# A nanobody against a Synechococcus helix-turn-helix domain protein

Our target was a helix-turn-helix domain protein from an unclassified Synechococcus.

Target sequence: MPWLLGLFVMSESATALLIAKVEQLTADVQTLLQRVPSHERKWISPTELAQRANVSVRTVQNWRESGVIKPENFRPGGRSFEFHVRALDDIDARRG

Starting nanobody, numbered sequentially along the chain: EVQLVESGGGLVQAGGSLRLSCVASGITLKGKPMAWYRQPPGNERDWVATIIKEKLWYADSVKGRFTVSRDNAKNTLYLQMNSLEPEDTATYYCWDIKKEIWGQGTLVTVSS

Here is the predicted structure of the unmutated complex.
């Protein structure tokens, strides 16, 4: 029954094609998410930096003003300073 | 009440030098954390150099060519720029890091 084998092969092939398409779409979405410009997410607020470092916002600002956080790792933002996530490394090196 | 006024910008040939000045009024510069930033045409402001007390930091692109200093008697921050390149073309700003106060900027154009 050649047409019946063709029907079974097409049914199994259609399922395999759908699975492969889902897997490819999943991989493509993951690739696109990795290619979203990360520099905007690499710059965080003083509040977020303080939370990650488990200190007050005032302490973060004092570290900015004293040079504990390297000047390359902070920049002026619209309403407040922004910190590069590398500022965590500066903080860790100081606390040591 | 606090003002920062930059000056000393202009047109200069590649390889040339300029010294920028930032005169402060309403605040004393001695000991204050101060910085220079620049904004190339059509781009975001880039950090150039920082002085906190006697410590100095420079962006990699300007190390060995630019020098920050201050004259407390004149209440003035300086940026000495040597070996200028066309990529140094920008409006240069001085900035009070603690008070987040910017100057008006001074344009530097480096021609090839």
């Amino acid at each position: 029954m050649p047409w019946l084998l063709g029907l079974f092969v097409m049914s199994e092939s259609a399922t395999a094609l759908l699975i492969a398409k889902v897997e490819q779409l999943t991989a493509d979405v993951q690739t696109l998410l990795q290619r979203v410009p990360s520099h905007e997410r690499k710059w965080i607020s003083p509040t977020e930096l303080a939370q990650r470092a488990n200190v007050s916002v005032r302490t973060v600002q004092n570290w900015r003003e004293s040079g504990v956080i390297k000047p390359e790792n902070f920049r002026p933002g619209g309403r407040s300073f922004e910190f590069h996530v590398r500022a965590l490394d500066d903080i860790d090196a100081r606390r040591g | 009440e606090v003002q920062l006024v930059e000056s000393g910008g202009g047109l200069v040939q590649a390889g040339g030098s300029l010294r920028l000045s930032c005169v402060a009024s309403g605040i004393t510069l001695k000991g204050k954390p101060m910085a220079w930033y620049r904004q190339p045409p059509g781009n975001e402001r880039d950090w150039v150099a920082t002085i906190i007390k006697e410590k100095l930091w420079y962006a990699d692109s300007v190390k060995g060519r630019f020098t920050v200093s201050r004259d407390n008697a004149k209440n003035t921050l300086y940026l000495q720029m040597n070996s200028l390149e066309p990529e140094d073309t920008a409006t240069y700003y001085c900035w009070d890091i603690k008070k987040e106060i910017w100057g008006q900027g001074t344009l530097v154009t480096v021609s090839s």

Every structure and binding outcome here is a computer prediction, and none was measured.

## 1. Thr50Trp, Trp57Phe and Trp95Ile

We begin with the starting nanobody as our template. In its CDR2, Thr50 rested against target Pro71, and Trp57 against target Gly67 and Pro71. In CDR3, Trp95 lay on target Pro76 and Phe81. This variant enlarged the threonine and shrank both tryptophans.

It came out behind in the prediction, with no reliable placement on the target. Broad aromatic rings pack well against proline, so trimming two of them may have cost useful surface.

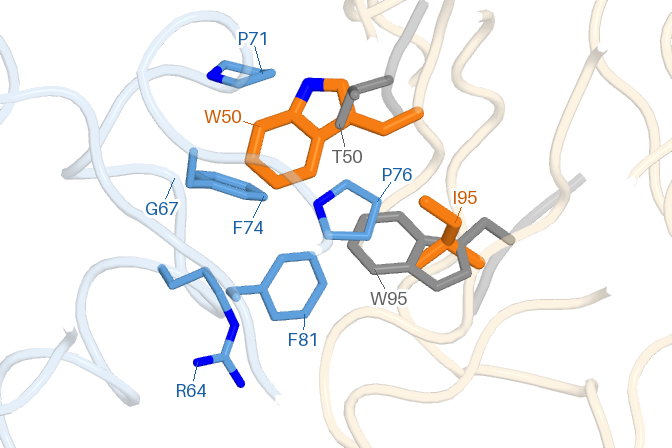
Binder substitutions Trp95Ile and Thr50Trp near target Pro71, Pro76 and Phe81, with old side chains gray, new ones orange and target residues blue. Only one of the repeated predictions is pictured each time, with dashes for its possible hydrogen bonds; only those that persist from model to model count as bonds in the text.

## 2. Thr50Tyr, Trp95Gly and Lys98His

Next, binder Thr50 and Trp95 changed again, along with Lys98, a CDR3 residue that leaned on Glu65 in a target helix.

Predicted binding was much weaker, and the pose was uncertain. Glycine would leave a gap where the tryptophan had met target Pro76 and Phe81, although either companion substitution could also have contributed.

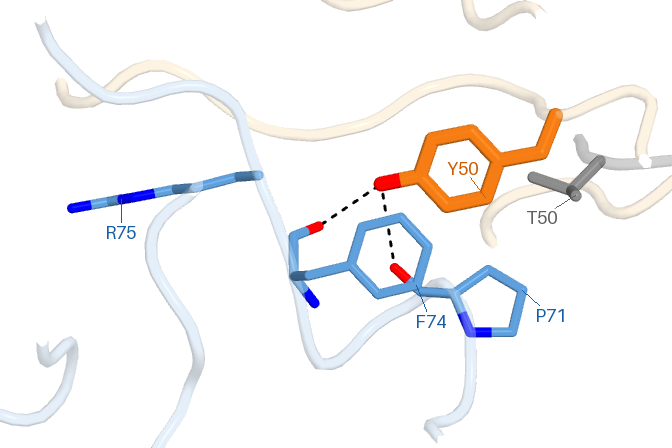
Binder Thr50Tyr with target Pro71, Phe74 and Arg75.

## 3. Thr50Asn, Ile52Leu and Glu100Thr

Here the binder's Thr50, beside target Pro71, was replaced together with Ile52, which touched target Ser66, and Glu100, which touched target Phe81.

The calculation strongly disfavored this variant and gave no dependable complex. These modest substitutions touched three parts of the interface at once, so small mismatches may have added up.

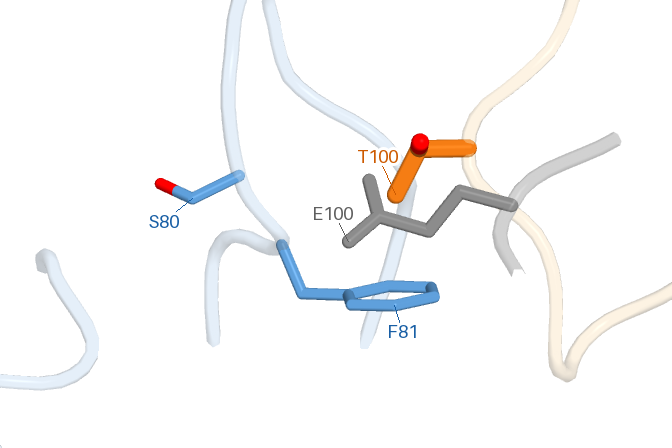
Binder Glu100Thr with target Ser80 and Phe81.

## 4. Trp57Asn and Lys98His

This pair replaced the binder's tryptophan over target Gly67 and Pro71 and its lysine beside target Glu65.

Predicted affinity decreased sharply, and the binding geometry was unresolved. Asparagine offers little nonpolar surface to a glycine and proline loop, while histidine is shorter than lysine and mostly uncharged. Either could have mattered.

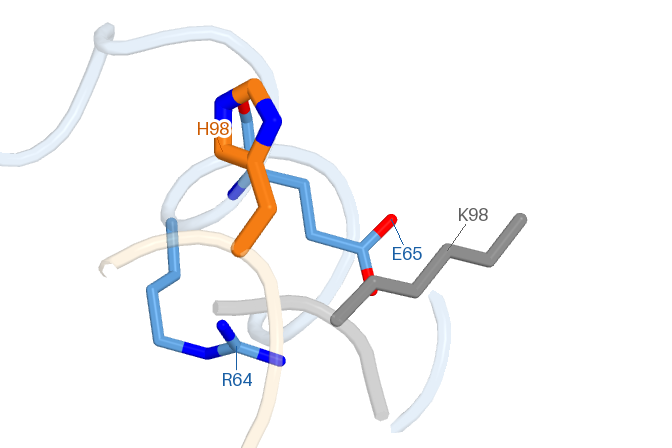
Binder Lys98His with target Arg64 and Glu65.

## 5. Lys53Gly, Lys99Gly and Glu100Met

Now consider two binder lysines with no lasting target contact, Lys53 in CDR2 and Lys99 in CDR3. Both became glycine, while Glu100, against target Phe81, became methionine.

Predicted binding was essentially unchanged, and the template stayed. The glycines made no steady contacts either, and Met100 touched target Ser80 as well as Phe81. Apparently the lysines were dispensable here, and position 100 could do without its charge.

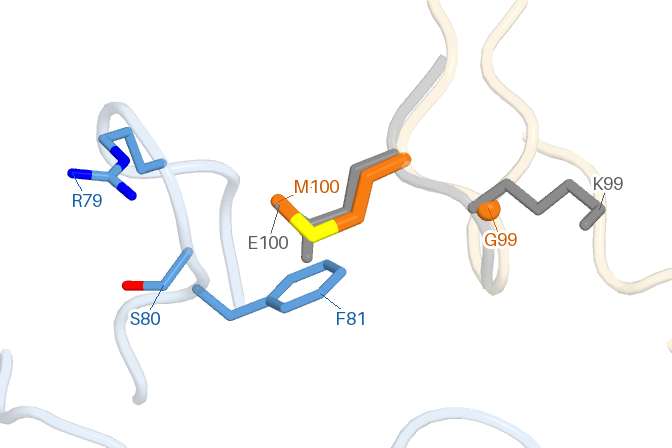
Binder Glu100Met and Lys99Gly with target Arg79, Ser80 and Phe81.

## 6. Pro33Phe and Ile52Leu

In the binder's CDR1, Pro33 only grazed target Glu65. It was changed along with Ile52, the neighbor of target Ser66.

This variant fell far behind in the prediction and could not be placed with confidence. Proline restrains the backbone, so it may have mattered more than its light contact suggested. Leucine also branches differently from isoleucine and might have fitted less well.

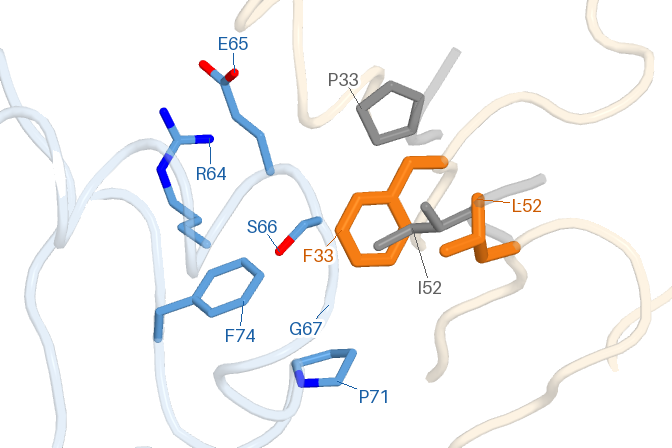
Binder Pro33Phe and Ile52Leu with target Arg64, Glu65, Ser66 and Gly67.

## 7. Pro33Leu and Thr50Ser

The same binder proline, at the edge of target Glu65, became leucine, and Thr50, against target Pro71, lost its methyl group.

Predicted binding was greatly reduced, with no trustworthy pose. Even serine, threonine's close relative, had now appeared in a losing variant, but losing the proline could have explained the result by itself.

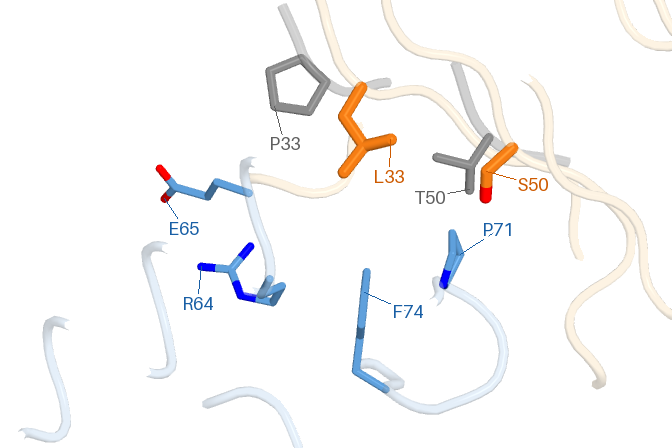
Binder Pro33Leu and Thr50Ser with target Arg64, Glu65, Pro71 and Phe74.

## 8. Thr28Ile, Gly31Asn and Trp57Tyr

Binder Thr28 and Gly31, both in CDR1, had no steady hold on the target. They changed alongside Trp57, which covered target Gly67 and Pro71.

Predicted affinity decreased, and the placement was again doubtful. As with phenylalanine at position 57, the loss was milder than in the asparagine variant. An aromatic ring may have preserved some packing, although the accompanying substitutions differed.

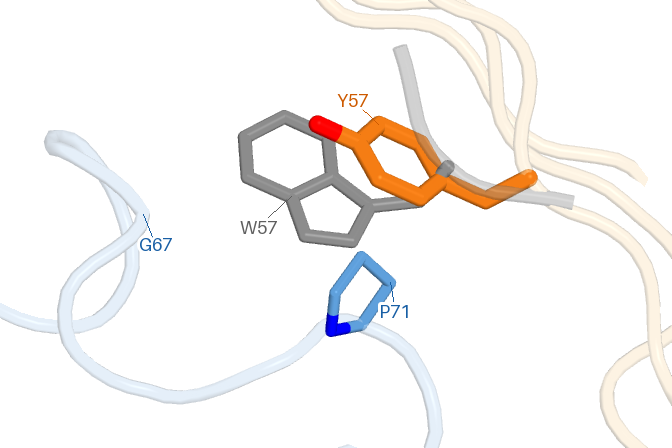
Binder Trp57Tyr with target Gly67 and Pro71.

## 9. Trp57Leu, Trp95Tyr and Ile97Tyr

Both binder tryptophans changed here, Trp57 on the target's Pro71 loop and Trp95 on its Pro76 and Phe81. So did Ile97 in CDR3, which touched target Phe74 and made a backbone hydrogen bond to target Arg64.

The variant was heavily disfavored by the calculation, and no clear pose emerged. It may have lost packing at both tryptophan sites while crowding position 97.

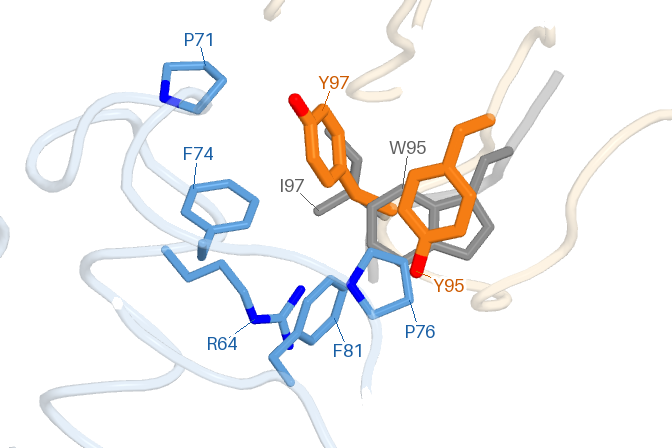
Binder Ile97Tyr and Trp95Tyr with target Arg64, Phe74, Pro76 and Phe81.

## 10. Pro33Leu, Trp57Pro and Glu100Lys

This variant removed binder Pro33 near target Glu65, put proline in place of Trp57 over target Gly67 and Pro71, and reversed the charge of Glu100 beside target Phe81.

Predicted affinity dropped steeply, leaving the pose in doubt. Proline could have distorted the binder's backbone, and lysine may have been unwelcome near the target's arginines.

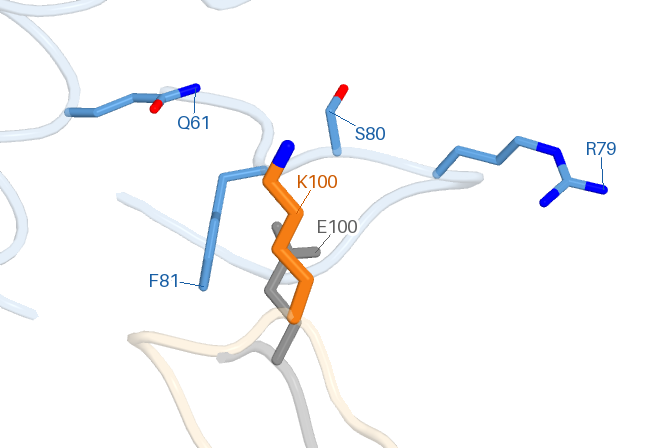
Binder Glu100Lys with target Gln61, Arg79, Ser80 and Phe81.

## 11. Ile52His and Trp57Ser

Both substitutions fell in the binder's CDR2, where Ile52 and Trp57 together covered target Ser66, Gly67 and Pro71.

Far weaker binding was predicted, without a convincing complex. Making both side chains more polar probably removed much of the nonpolar surface facing this stretch of the target.

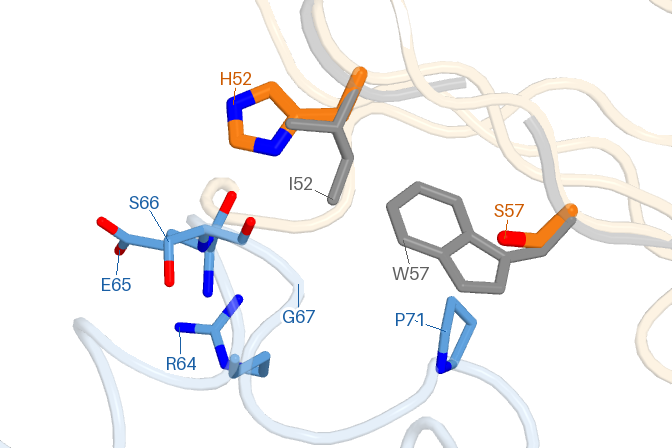
Binder Ile52His and Trp57Ser laid onto the template's pose, with target Ser66, Gly67 and Pro71.

## 12. Trp57Leu, Trp95Phe and Lys98Asp

The binder's Trp57 and Trp95, on target Pro71 and Pro76 respectively, were made smaller, and Lys98, against target Glu65, became acidic.

This one came out far behind in the prediction and had no settled orientation. Aspartate might have been repelled by the target's glutamate, on top of any packing lost with the tryptophans.

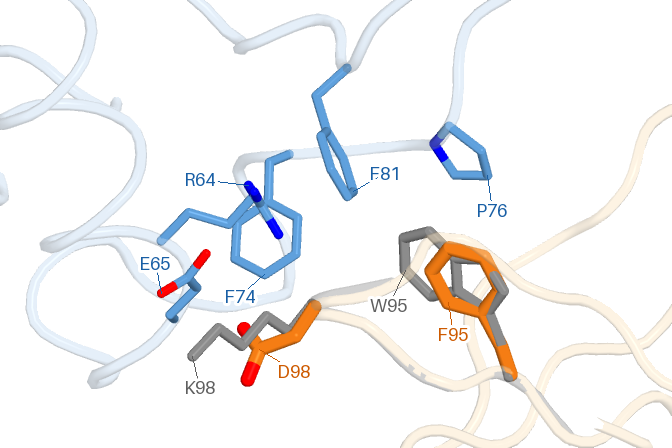
Binder Trp95Phe and Lys98Asp laid onto the template's pose, with target Glu65, Pro76 and Phe81.

## 13. Pro33Ile, Trp57Leu and Lys98Arg

This time binder position 98 kept its positive charge beside target Glu65. Pro33, near the same glutamate, and Trp57, over target Gly67 and Pro71, both became aliphatic chains.

Predicted binding was again much reduced, and the pose unreliable. Keeping the charge was not enough, though with the proline and tryptophan gone we cannot judge arginine itself.

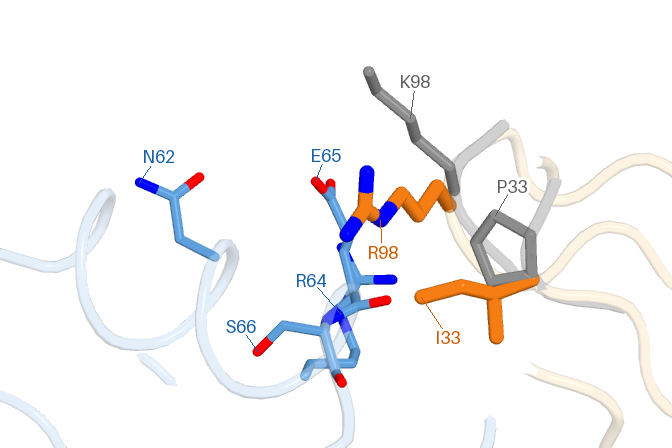
Binder Lys98Arg and Pro33Ile laid onto the template's pose, with target Asn62, Arg64, Glu65 and Ser66.

## 14. Lys32Arg, Ile97Leu and Lys99Gly

Binder Lys32 in CDR1 and Lys99 in CDR3 made no persistent target contacts. Ile97 lay against target Phe74, with its backbone hydrogen-bonded to target Arg64.

Predicted binding was improved, and all three substitutions entered the new template. Leu97 kept both interactions and also reached target Phe81, while Arg32 and Gly99 still had no steady partners. In the framework, binder Glu44 gained a salt bridge to target Arg75, and binder Trp102 lost contact with target Pro76.

Leucine branches farther from the backbone, which may have suited the two target phenylalanines. That is an inference, since it was never tried alone.

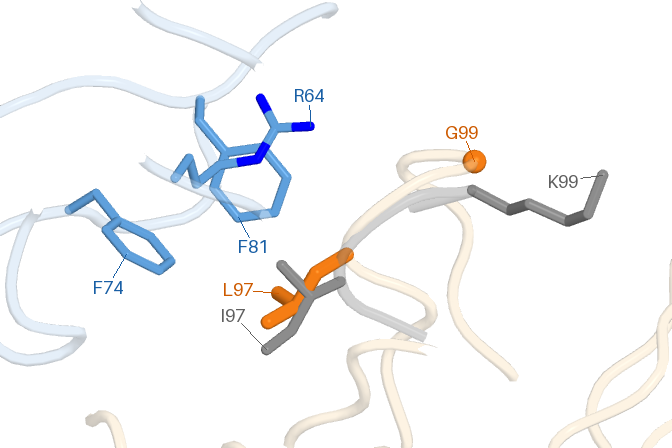
Binder Ile97Leu and Lys99Gly with target Arg64, Phe74 and Phe81.

## 15. Pro33Asn, Ile52Gln and Lys98His

In this template, binder Pro33 and Lys98 both rested on target Glu65, and Ile52 on target Ser66. All three were replaced with neutral polar residues.

The calculation strongly disfavored the result and found no secure placement. Although this target helix is polar, it may have been better served by the shapes of the original side chains than by new hydrogen-bonding groups.

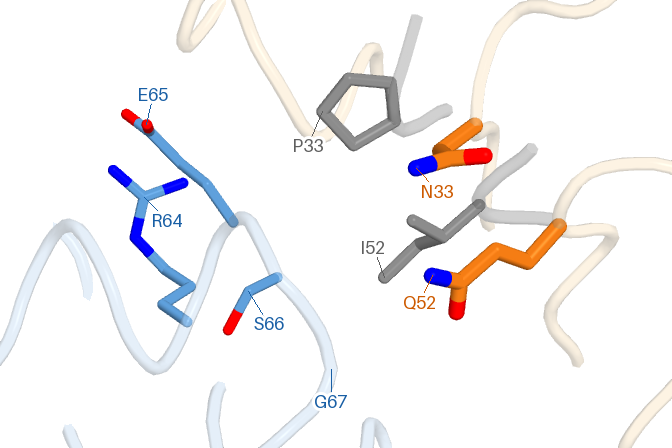
Binder Ile52Gln and Pro33Asn with target Arg64, Glu65, Ser66 and Gly67.

## 16. Thr28Ile and Glu100Tyr

Binder Thr28 still had no steady contact. Glu100, in the current template, lay against target Arg64 and Phe81 and formed a salt bridge with that arginine.

Predicted affinity increased greatly, and both substitutions were kept. Tyr100 gave up Arg64 but nestled against target Pro76, Gly78, Arg79, Ser80 and Phe81, with hydrogen bonds to the backbone of target Gly77, Gly78 and Ser80. Binder Arg45 in the framework came onto target Pro76, while the bridge from binder Glu44 to target Arg75 disappeared.

Tyrosine pairs a packing ring with a hydroxyl, which plausibly suited this glycine-rich turn and its accessible backbone. Methionine, without either feature, had appeared in a neutral variant. Ile28 made no steady contact, so tyrosine was the likelier cause, though the pair was not separated.

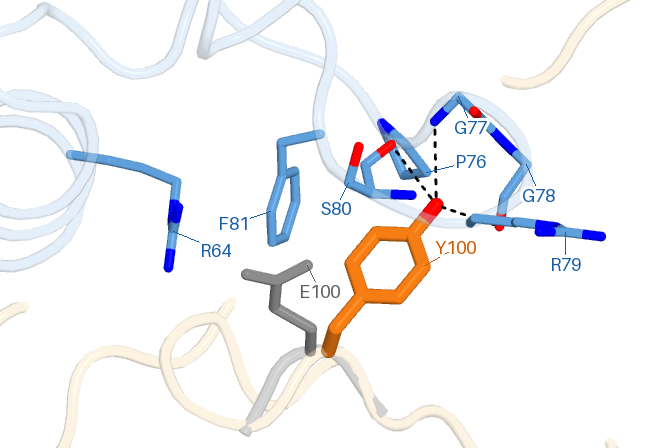
Binder Glu100Tyr with target Arg64 and the stretch from Pro76 to Phe81.

## What the predictions favor

Variant 16 was the best design, carrying Thr28Ile, Lys32Arg, Ile97Leu, Lys99Gly and Glu100Tyr. It came out far ahead of the start in the prediction, with moderate confidence in its interface.

Final sequence: EVQLVESGGGLVQAGGSLRLSCVASGIILKGRPMAWYRQPPGNERDWVATIIKEKLWYADSVKGRFTVSRDNAKNTLYLQMNSLEPEDTATYYCWDLKGYIWGQGTLVTVSS

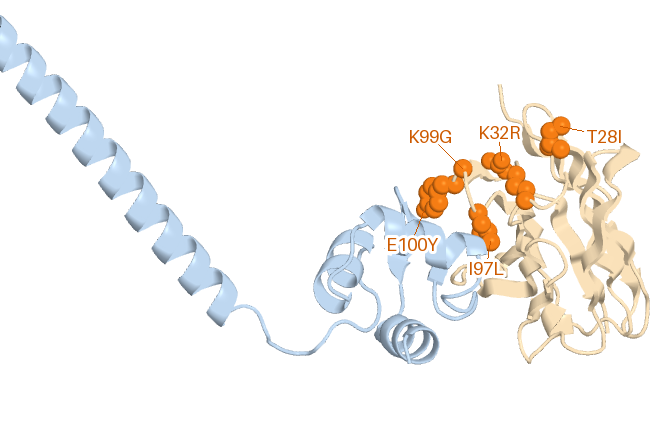
The final complex, with the target pale blue, the binder pale orange and side chains that differ from the start as orange spheres.

So what does this target want? Along its strands and turn from Phe74 to Phe81, the predictions favor tryptophan at binder position 95, leucine at 97 and tyrosine at 100, combining close packing with hydrogen bonds to the target's backbone. Binder Tyr37 and Arg45 also met target Pro76, but were never varied.

Around target Pro71, they favor keeping the broad ring of binder Trp57 and the compact Thr50, beside the unvaried Trp47. At the target helix, they favor binder Pro33, Ile52 and Lys98, with the backbone at 97 bonded to target Arg64.

The predictions argue against shrinking Trp57 or Trp95 and against disturbing positions 33, 50, 52 or 98. Every variant that did so fell behind, though always with several substitutions at once. Salt bridges seemed more negotiable, since the largest predicted gain came as they gave way to a tyrosine fitted into the target's turn.